# Antibody mutations at the surface of archaeal prefoldin beta

The target is the beta subunit of prefoldin, a molecular chaperone, from Archaea. The site combines a helical surface, bearing both hydrophobic and charged side chains, with a loop near the N-terminus.

Target sequence: MRLLKEGLKITSSEIPPQIQQQIIRMQQLQQSLELLISQRTQLEIQLRETEMALKELEGVKPEDAVYKIVGPLLVKADPSKVKGELEDLKVSIDTRIKTLKRQEERSRQQLEEMREKIQAALQGGVSPAG

The binder is an antibody Fv. Its heavy- and light-chain residues are marked HC and LC and numbered sequentially along each chain; residues without a chain label belong to the target.

Starting design: VH: EVQLVQSGAEVKKPGSSVKVSCKASGGNIYTRATSWVRQAPGQGLEWMGVILPLLGSTDYAQKFQGRVTITADESTSTAYMELSSLRSEDTAVYYCARSDTIFFDSPFDYWGQGTLVTVSS VL: NFMLTQPHSVSESPGKTVTISCTRSSGSIGSGYVQWYQQRPGSAPTTVIYRDNKRPSGVPDRFSGSIDSSSNSASLTISGLKTEDEADYYCQSYDLSSSQIVFGGGTKLTVL

This is the structural model for those sequences.
């Protein structure tokens, strides 16, 4: 079976079972990392949208109308209250992004350590004459 | 220190094939990924494919699928790239590049000097 | 598959800082490591950045790499430019699901 998603393709039963187990654990870690990256990317898109909305509100006078979408409705809203809500949302998103970046960095470090260990084991323990 | 030495320049006619060799002076070819990358005159780098000898596997760029064959001979520490049905647009410098690992997604740590292949009638 | 788009050329004076961008057309830039290669005229490429932001031994610390998920791009930054930095620069990434390696189109750096 070939493991295309982990950057290592294994098609031979010559690989010792202990190394195969490490590769499976590496696969699991890589899948977890992909989830973290996807979550952080979605939040960064949301952060950019929130920042754009806050920038647009800079040109809005207190007496001007702003509207927000509430389910199927478009509802008139107070510009200063919407600004406060967006600022709170921005802080929340920014905090979550920082947490995910730290988790990603730890996972990447673990993944690279596992790859180094697997590579060293393959070089020391696998005969080409098989 | 690993050094990659490639075979010499070649002049080929359209429709023929070329086989370029890449001999390593160190490191274990069996447990490392070897890629081929070409560069047409004045153009950028173009990945052609990779061999993972320990795993008995090759992968080719979609553009070259069906025309390229990459092989490795561990006993001589030599990788080969053969490109068939040559056309004038295949005129390029062909590089071999090796990673320090068997992992497909590793950087290219060592590069050969390049082999100029000229395709002309 | 995806494309990696780089500016065709950039130029800057010695001692200044330059940034070369590498934008991924589809899928997340963060789904694969980005490497950066330097190629001087008549020479094979050499690695200046790997795994997004790591420098190989012997590469000066004025070379740095970064990732920006919101613009779906990678960047190579060279500070304290020297005339010897004049070269072509390529970013490179990969798509594990299709087993494809992708190079950017390359950027010619001129140091004036």

Every structure and change in binding described here is a prediction model's estimate, plausible perhaps, but never measured.

In the starting design, HC F103 lies against M26, R115 and I118, and HC D105 forms a salt bridge with R115. HC T31, HC T101 and HC I102 gather around Q119, while HC L54 meets L122 and V126. LC Y33 and LC R51 both engage E112.

## HC L52E + HC L55I + LC L96V

Q: How does HC L52E + HC L55I + LC L96V compare with the starting design?

A: Computed binding goes down sharply, so the starting design stays. Originally, HC L55 rests against K9 and I10, LC L96 grazes Q30, and HC L52 has no lasting target contact. The mutant cannot be placed reliably, leaving its contacts unknown. The new charge or either beta-branched side chain could be responsible.

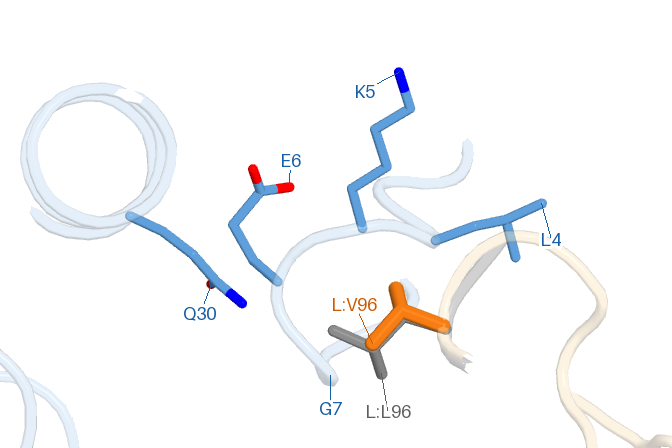
LC L96V, laid onto the earlier design's pose near target K5, G7 and Q30, with the old side chain gray, the new one orange and target residues blue. Throughout, dashed lines are the polar contacts of just the one model drawn; the text counts only contacts that most of the models share.

## HC L55M

Q: What does HC L55M do on its own?

A: It sends computed binding down and is dropped. Leucine in this CDR-H2 position lies against K9 and I10, whereas methionine yields no dependable pose. Both are hydrophobic, so leucine's branched, less flexible shape may be what suits the target loop.

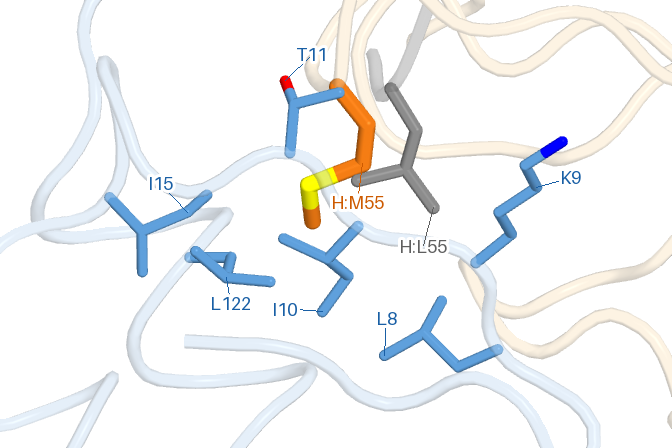
HC L55M beside target L8, K9, I10 and I15.

## HC I102V

Q: HC I102V removes one carbon from a CDR-H3 side chain. What follows?

A: Computed binding goes down, and isoleucine stays. HC I102 makes a backbone hydrogen bond to Q119, but the mutant's placement is uncertain. Valine has the same backbone groups, so that bond alone does not explain the result. The larger side chain perhaps helps seat the loop.

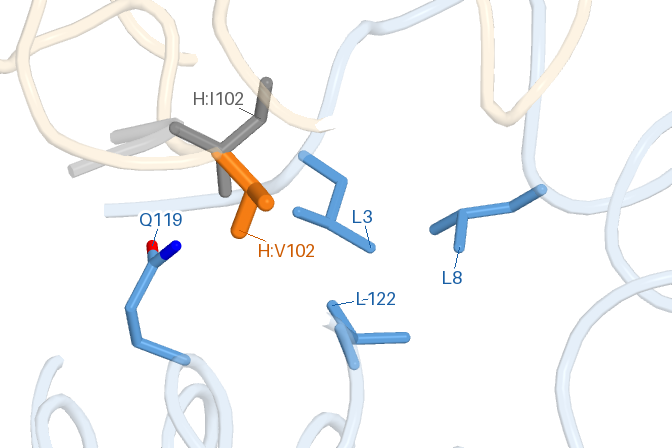
HC I102V with target L3, L8, Q119 and L122.

## LC G30S

Q: What happens when LC G30S adds a small polar side chain to CDR-L1?

A: Computed binding goes up a long way, making this the best design so far. Glycine only brushes I37 and R108. Serine sits against I37, hydrogen-bonds to R40 and makes a backbone hydrogen bond to R108. Elsewhere, framework residue LC S69 gains a hydrogen bond to K101, and LC S99 meets K5.

This single mutation earns the credit. Its hydroxyl probably gives the arginine a partner in little space, and replacing glycine may also steady the loop.

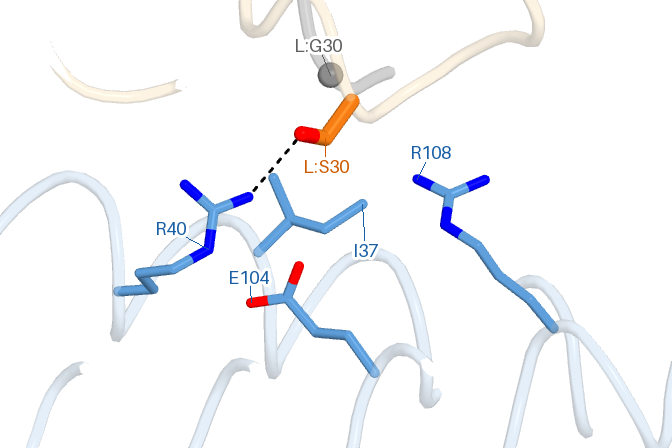
LC G30S among target I37, R40, E104 and R108.

## HC Y30R + HC L54I + HC D105E

Q: With LC G30S in place, what does HC Y30R + HC L54I + HC D105E do?

A: Computed binding goes up, and all three mutations join the best design so far. At HC 30, tyrosine's hydrogen bond to E14 becomes an arginine salt bridge. HC I54 keeps leucine's contact with L122 and also reaches I15. HC E105 retains the salt bridge to R115 and, being longer, packs against it too.

Nearby, HC L55 picks up I15, and both it and HC G56 gain backbone hydrogen bonds to T11, while LC S99 loses its packing with K5. Better charge pairing and fuller packing may both help, but their shares cannot be separated.

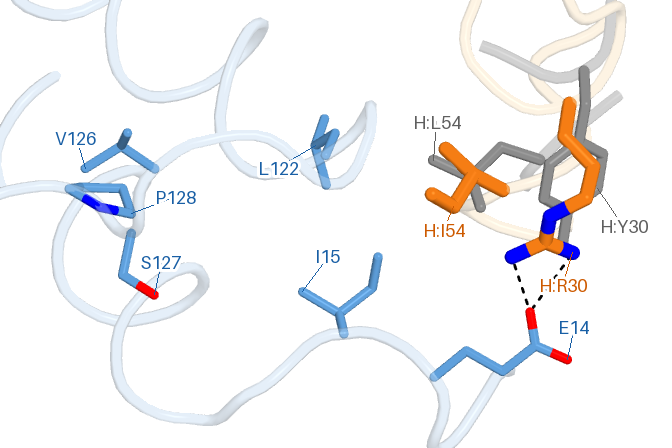
HC L54I and HC Y30R with target E14, I15, L122 and P128.

## LC S99P

Q: How does the design respond to LC S99P in CDR-L3?

A: Computed binding holds about level, and the mutation is not kept. Serine skims G7, while proline rests against K5. Neither that contact nor the stiffer backbone seems to bring a net benefit.

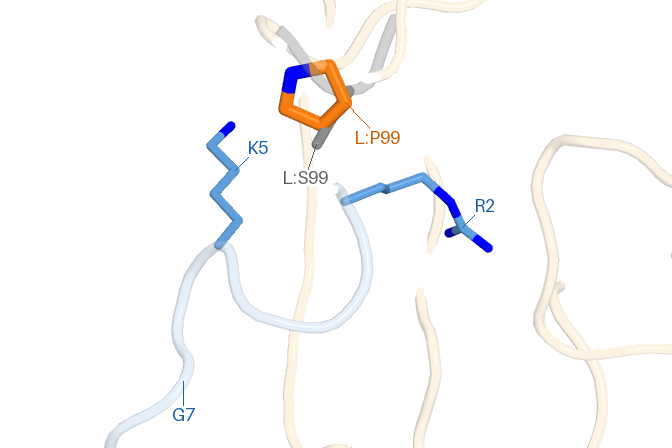
LC S99P near target R2, K5 and G7.

## HC G56T

Q: What comes of replacing a CDR-H2 glycine through HC G56T?

A: Little changes in computed binding, so glycine stays. Threonine lightly touches E14, and the backbone hydrogen bonds from HC 55 and HC 56 to T11 both disappear. Those bonds may therefore contribute less than their appearance suggests.

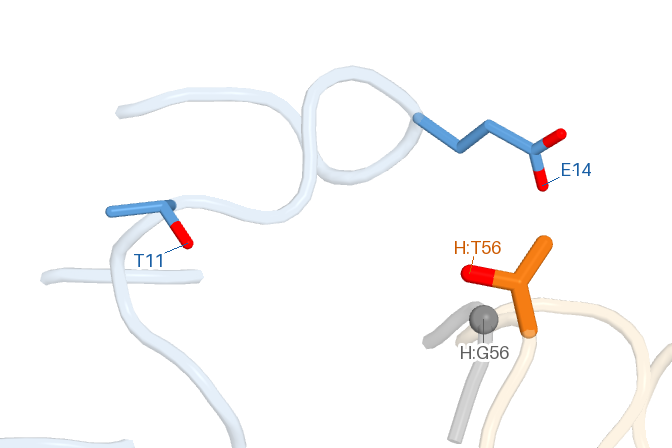
HC G56T beside target T11 and E14.

## LC S99D

Q: LC S99D puts a negative charge in CDR-L3. What is the effect?

A: Computed binding is about the same, and serine remains. A faint contact with G7 gives way to faint ones with M1, R2 and K5. HC L55 trades L8 for L3, and both backbone bonds to T11 are lost. The target's N-terminal stretch seems able to rearrange at little cost.

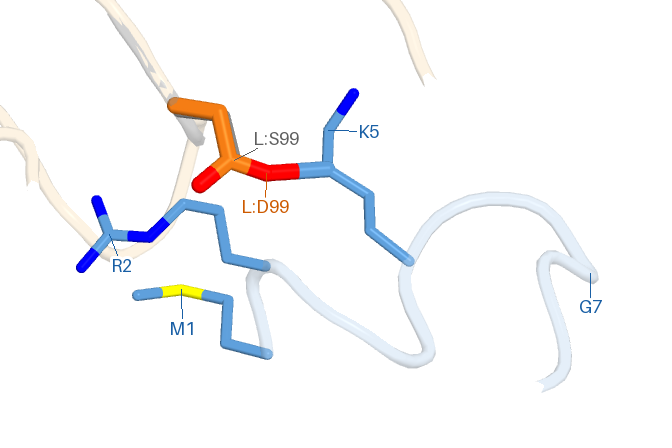
LC S99D with target M1, R2, K5 and G7.

## HC L52V

Q: How does the smaller side chain of HC L52V fare?

A: It leaves computed binding roughly where it was and is not carried forward. Leucine only grazes L8, and valine makes no consistent target contact, so there is probably little to lose.

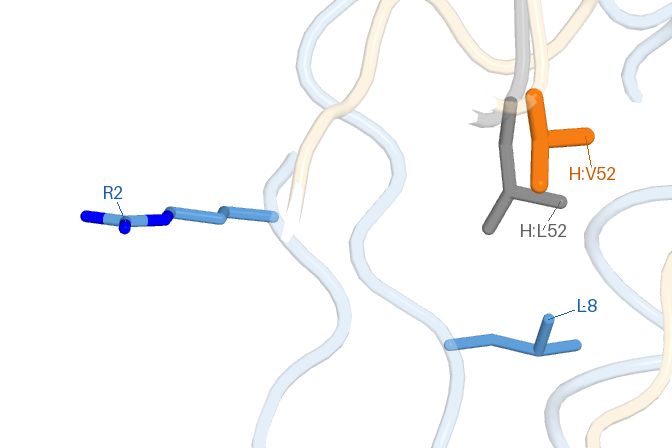
HC L52V near target R2 and L8.

## HC L55K + HC I102N + LC L96D

Q: What is the result of HC L55K + HC I102N + LC L96D?

A: Computed binding goes far down, and the mutant is set aside. In the best design so far, HC L55 lies against L8 and I15 and bonds to the T11 backbone. HC I102 contacts L122 and Q119, and LC L96 rests on Q30.

No trustworthy pose emerges for the mutant. Turning three hydrophobic side chains polar or charged probably removes packing and makes burial costly, though no single mutation can be blamed.

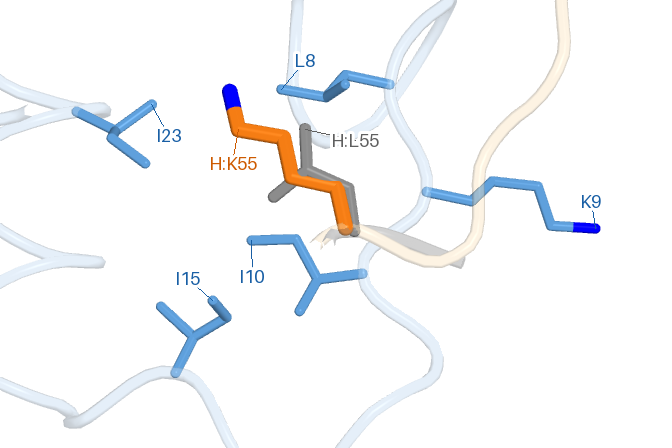
HC L55K, laid onto the earlier design's pose, with target L8, K9, I10 and I15.

## HC R30G + HC F103I + LC Y33V

Q: Where does HC R30G + HC F103I + LC Y33V take the design?

A: Computed binding goes down steeply, and none of the three is kept. Beforehand, HC R30 pairs with E14, HC F103 nestles against M26, R115 and I118, and LC Y33 both packs against and hydrogen-bonds to E112. The mutant adopts a different pose in which none of the replacements holds a steady contact. The smaller residues presumably lack the reach and chemistry of the originals, but their individual costs are unknown.

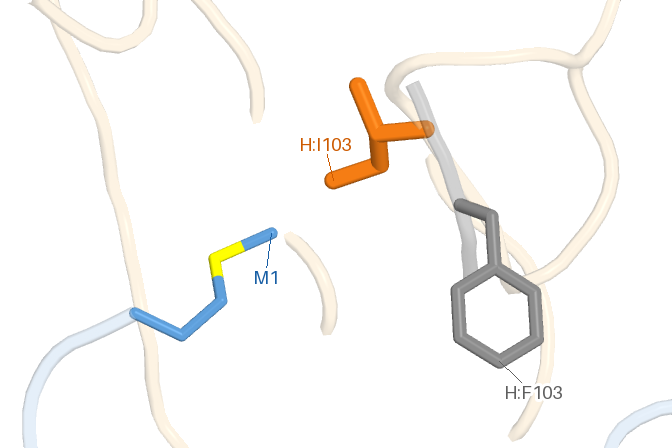
HC F103I, with the old binder laid onto the new pose and target M1 drawn.

## HC I54V + LC L96T + LC S99R

Q: What does HC I54V + LC L96T + LC S99R change?

A: Computed binding hardly moves, so the best design so far stands. HC V54 keeps L122 but loses I15, and LC T96 only brushes G7 and Q30, where leucine packed against Q30. Meanwhile, LC R99 turns serine's faint contact into packing with G7 and L8, and LC S97 gains a backbone-to-backbone hydrogen bond with G7. Gains and losses may cancel, or all may be small.

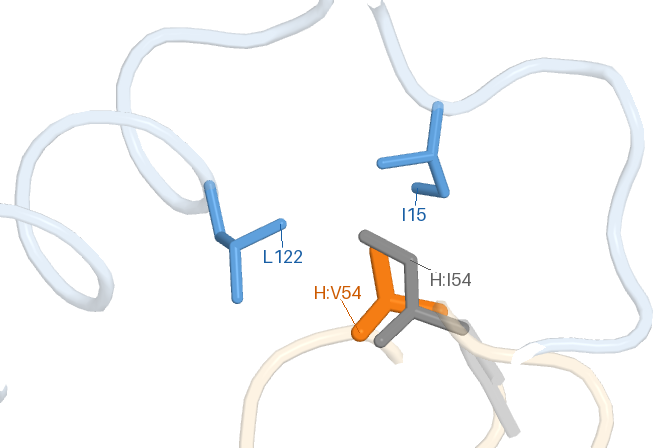
HC I54V beside target I15 and L122.

## HC G56Q

Q: What does a long polar side chain do in HC G56Q?

A: Computed binding stays essentially flat, and glycine is retained. Glutamine hydrogen-bonds to E14, while the two backbone bonds to T11 vanish. As with threonine, those bonds appear dispensable.

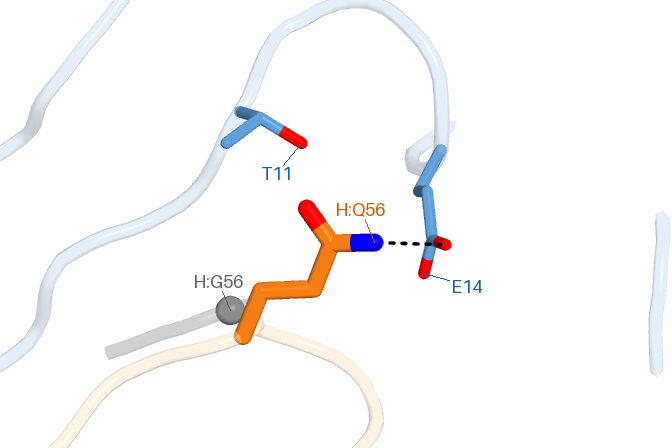
HC G56Q with target T11 and E14.

## HC T101N + HC E105D + LC S31V

Q: How does HC T101N + HC E105D + LC S31V compare with the best design so far?

A: Computed binding goes down, and the mutant is not adopted. HC N101 still rests against Q119. HC D105 keeps the R115 salt bridge but packs against R2 instead of R115. LC V31, lacking serine's hydroxyl, loses the hydrogen bond to E34 and merely grazes R2.

The pose also shifts, with loss of the T11 backbone bonds and of LC S30's packing against I37. A looser CDR-L1 fit could explain the decline, but no mutation is isolated here.

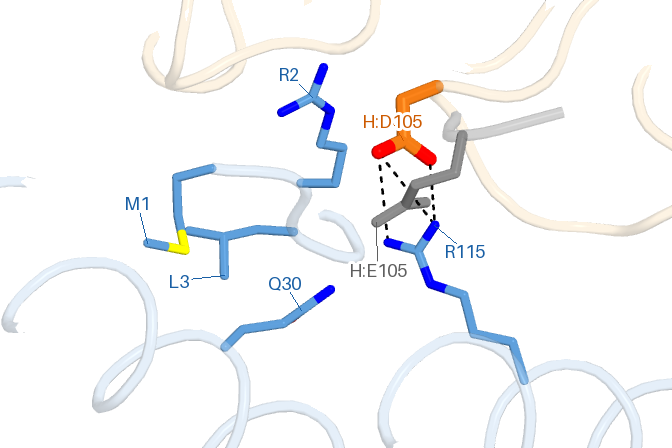
HC E105D with target R2, Q30 and R115.

## LC G30S + HC Y30R + HC L54I + HC D105E

The best design overall carries these four mutations, and its computed binding is far above that of the start. Its interface is predicted with confidence.

Final design: VH: EVQLVQSGAEVKKPGSSVKVSCKASGGNIRTRATSWVRQAPGQGLEWMGVILPILGSTDYAQKFQGRVTITADESTSTAYMELSSLRSEDTAVYYCARSDTIFFESPFDYWGQGTLVTVSS VL: NFMLTQPHSVSESPGKTVTISCTRSSGSISSGYVQWYQQRPGSAPTTVIYRDNKRPSGVPDRFSGSIDSSSNSASLTISGLKTEDEADYYCQSYDLSSSQIVFGGGTKLTVL

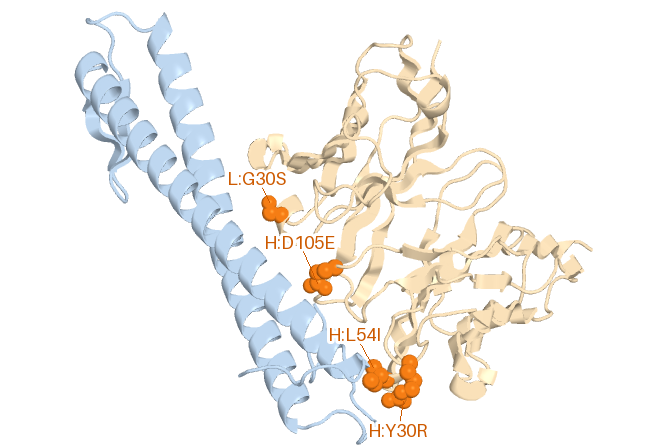
The whole final complex, with the target pale blue, the binder pale orange and side chains that differ from the start as orange spheres.

## What this target wants from a binder

The predictions most clearly favor serine over glycine at LC 30, facing I37, R40 and R108. Around it, the modelled interface is largely polar: LC S31 meets E34, LC Y33 and LC R51 meet E112, and LC S69 bonds to R40, E44 and K101.

On the heavy chain, they favor branched hydrophobic residues facing L8, I15 and L122. Single mutations support leucine at HC 55 and isoleucine at HC 102. Evidence from combined mutations also points to isoleucine at HC 54, an aromatic ring at HC 103 against M26 and I118, arginine at HC 30 opposite E14, and glutamate at HC 105 opposite R115.

The predictions argue against making the hydrophobic contacts polar or trimming the aromatic and charged contacts together, and even the conservative HC L55M and HC I102V lower computed binding. HC 56 and LC 99 tolerate the replacements tried, as HC 52 does valine, but none of these changes brings a clear predicted gain.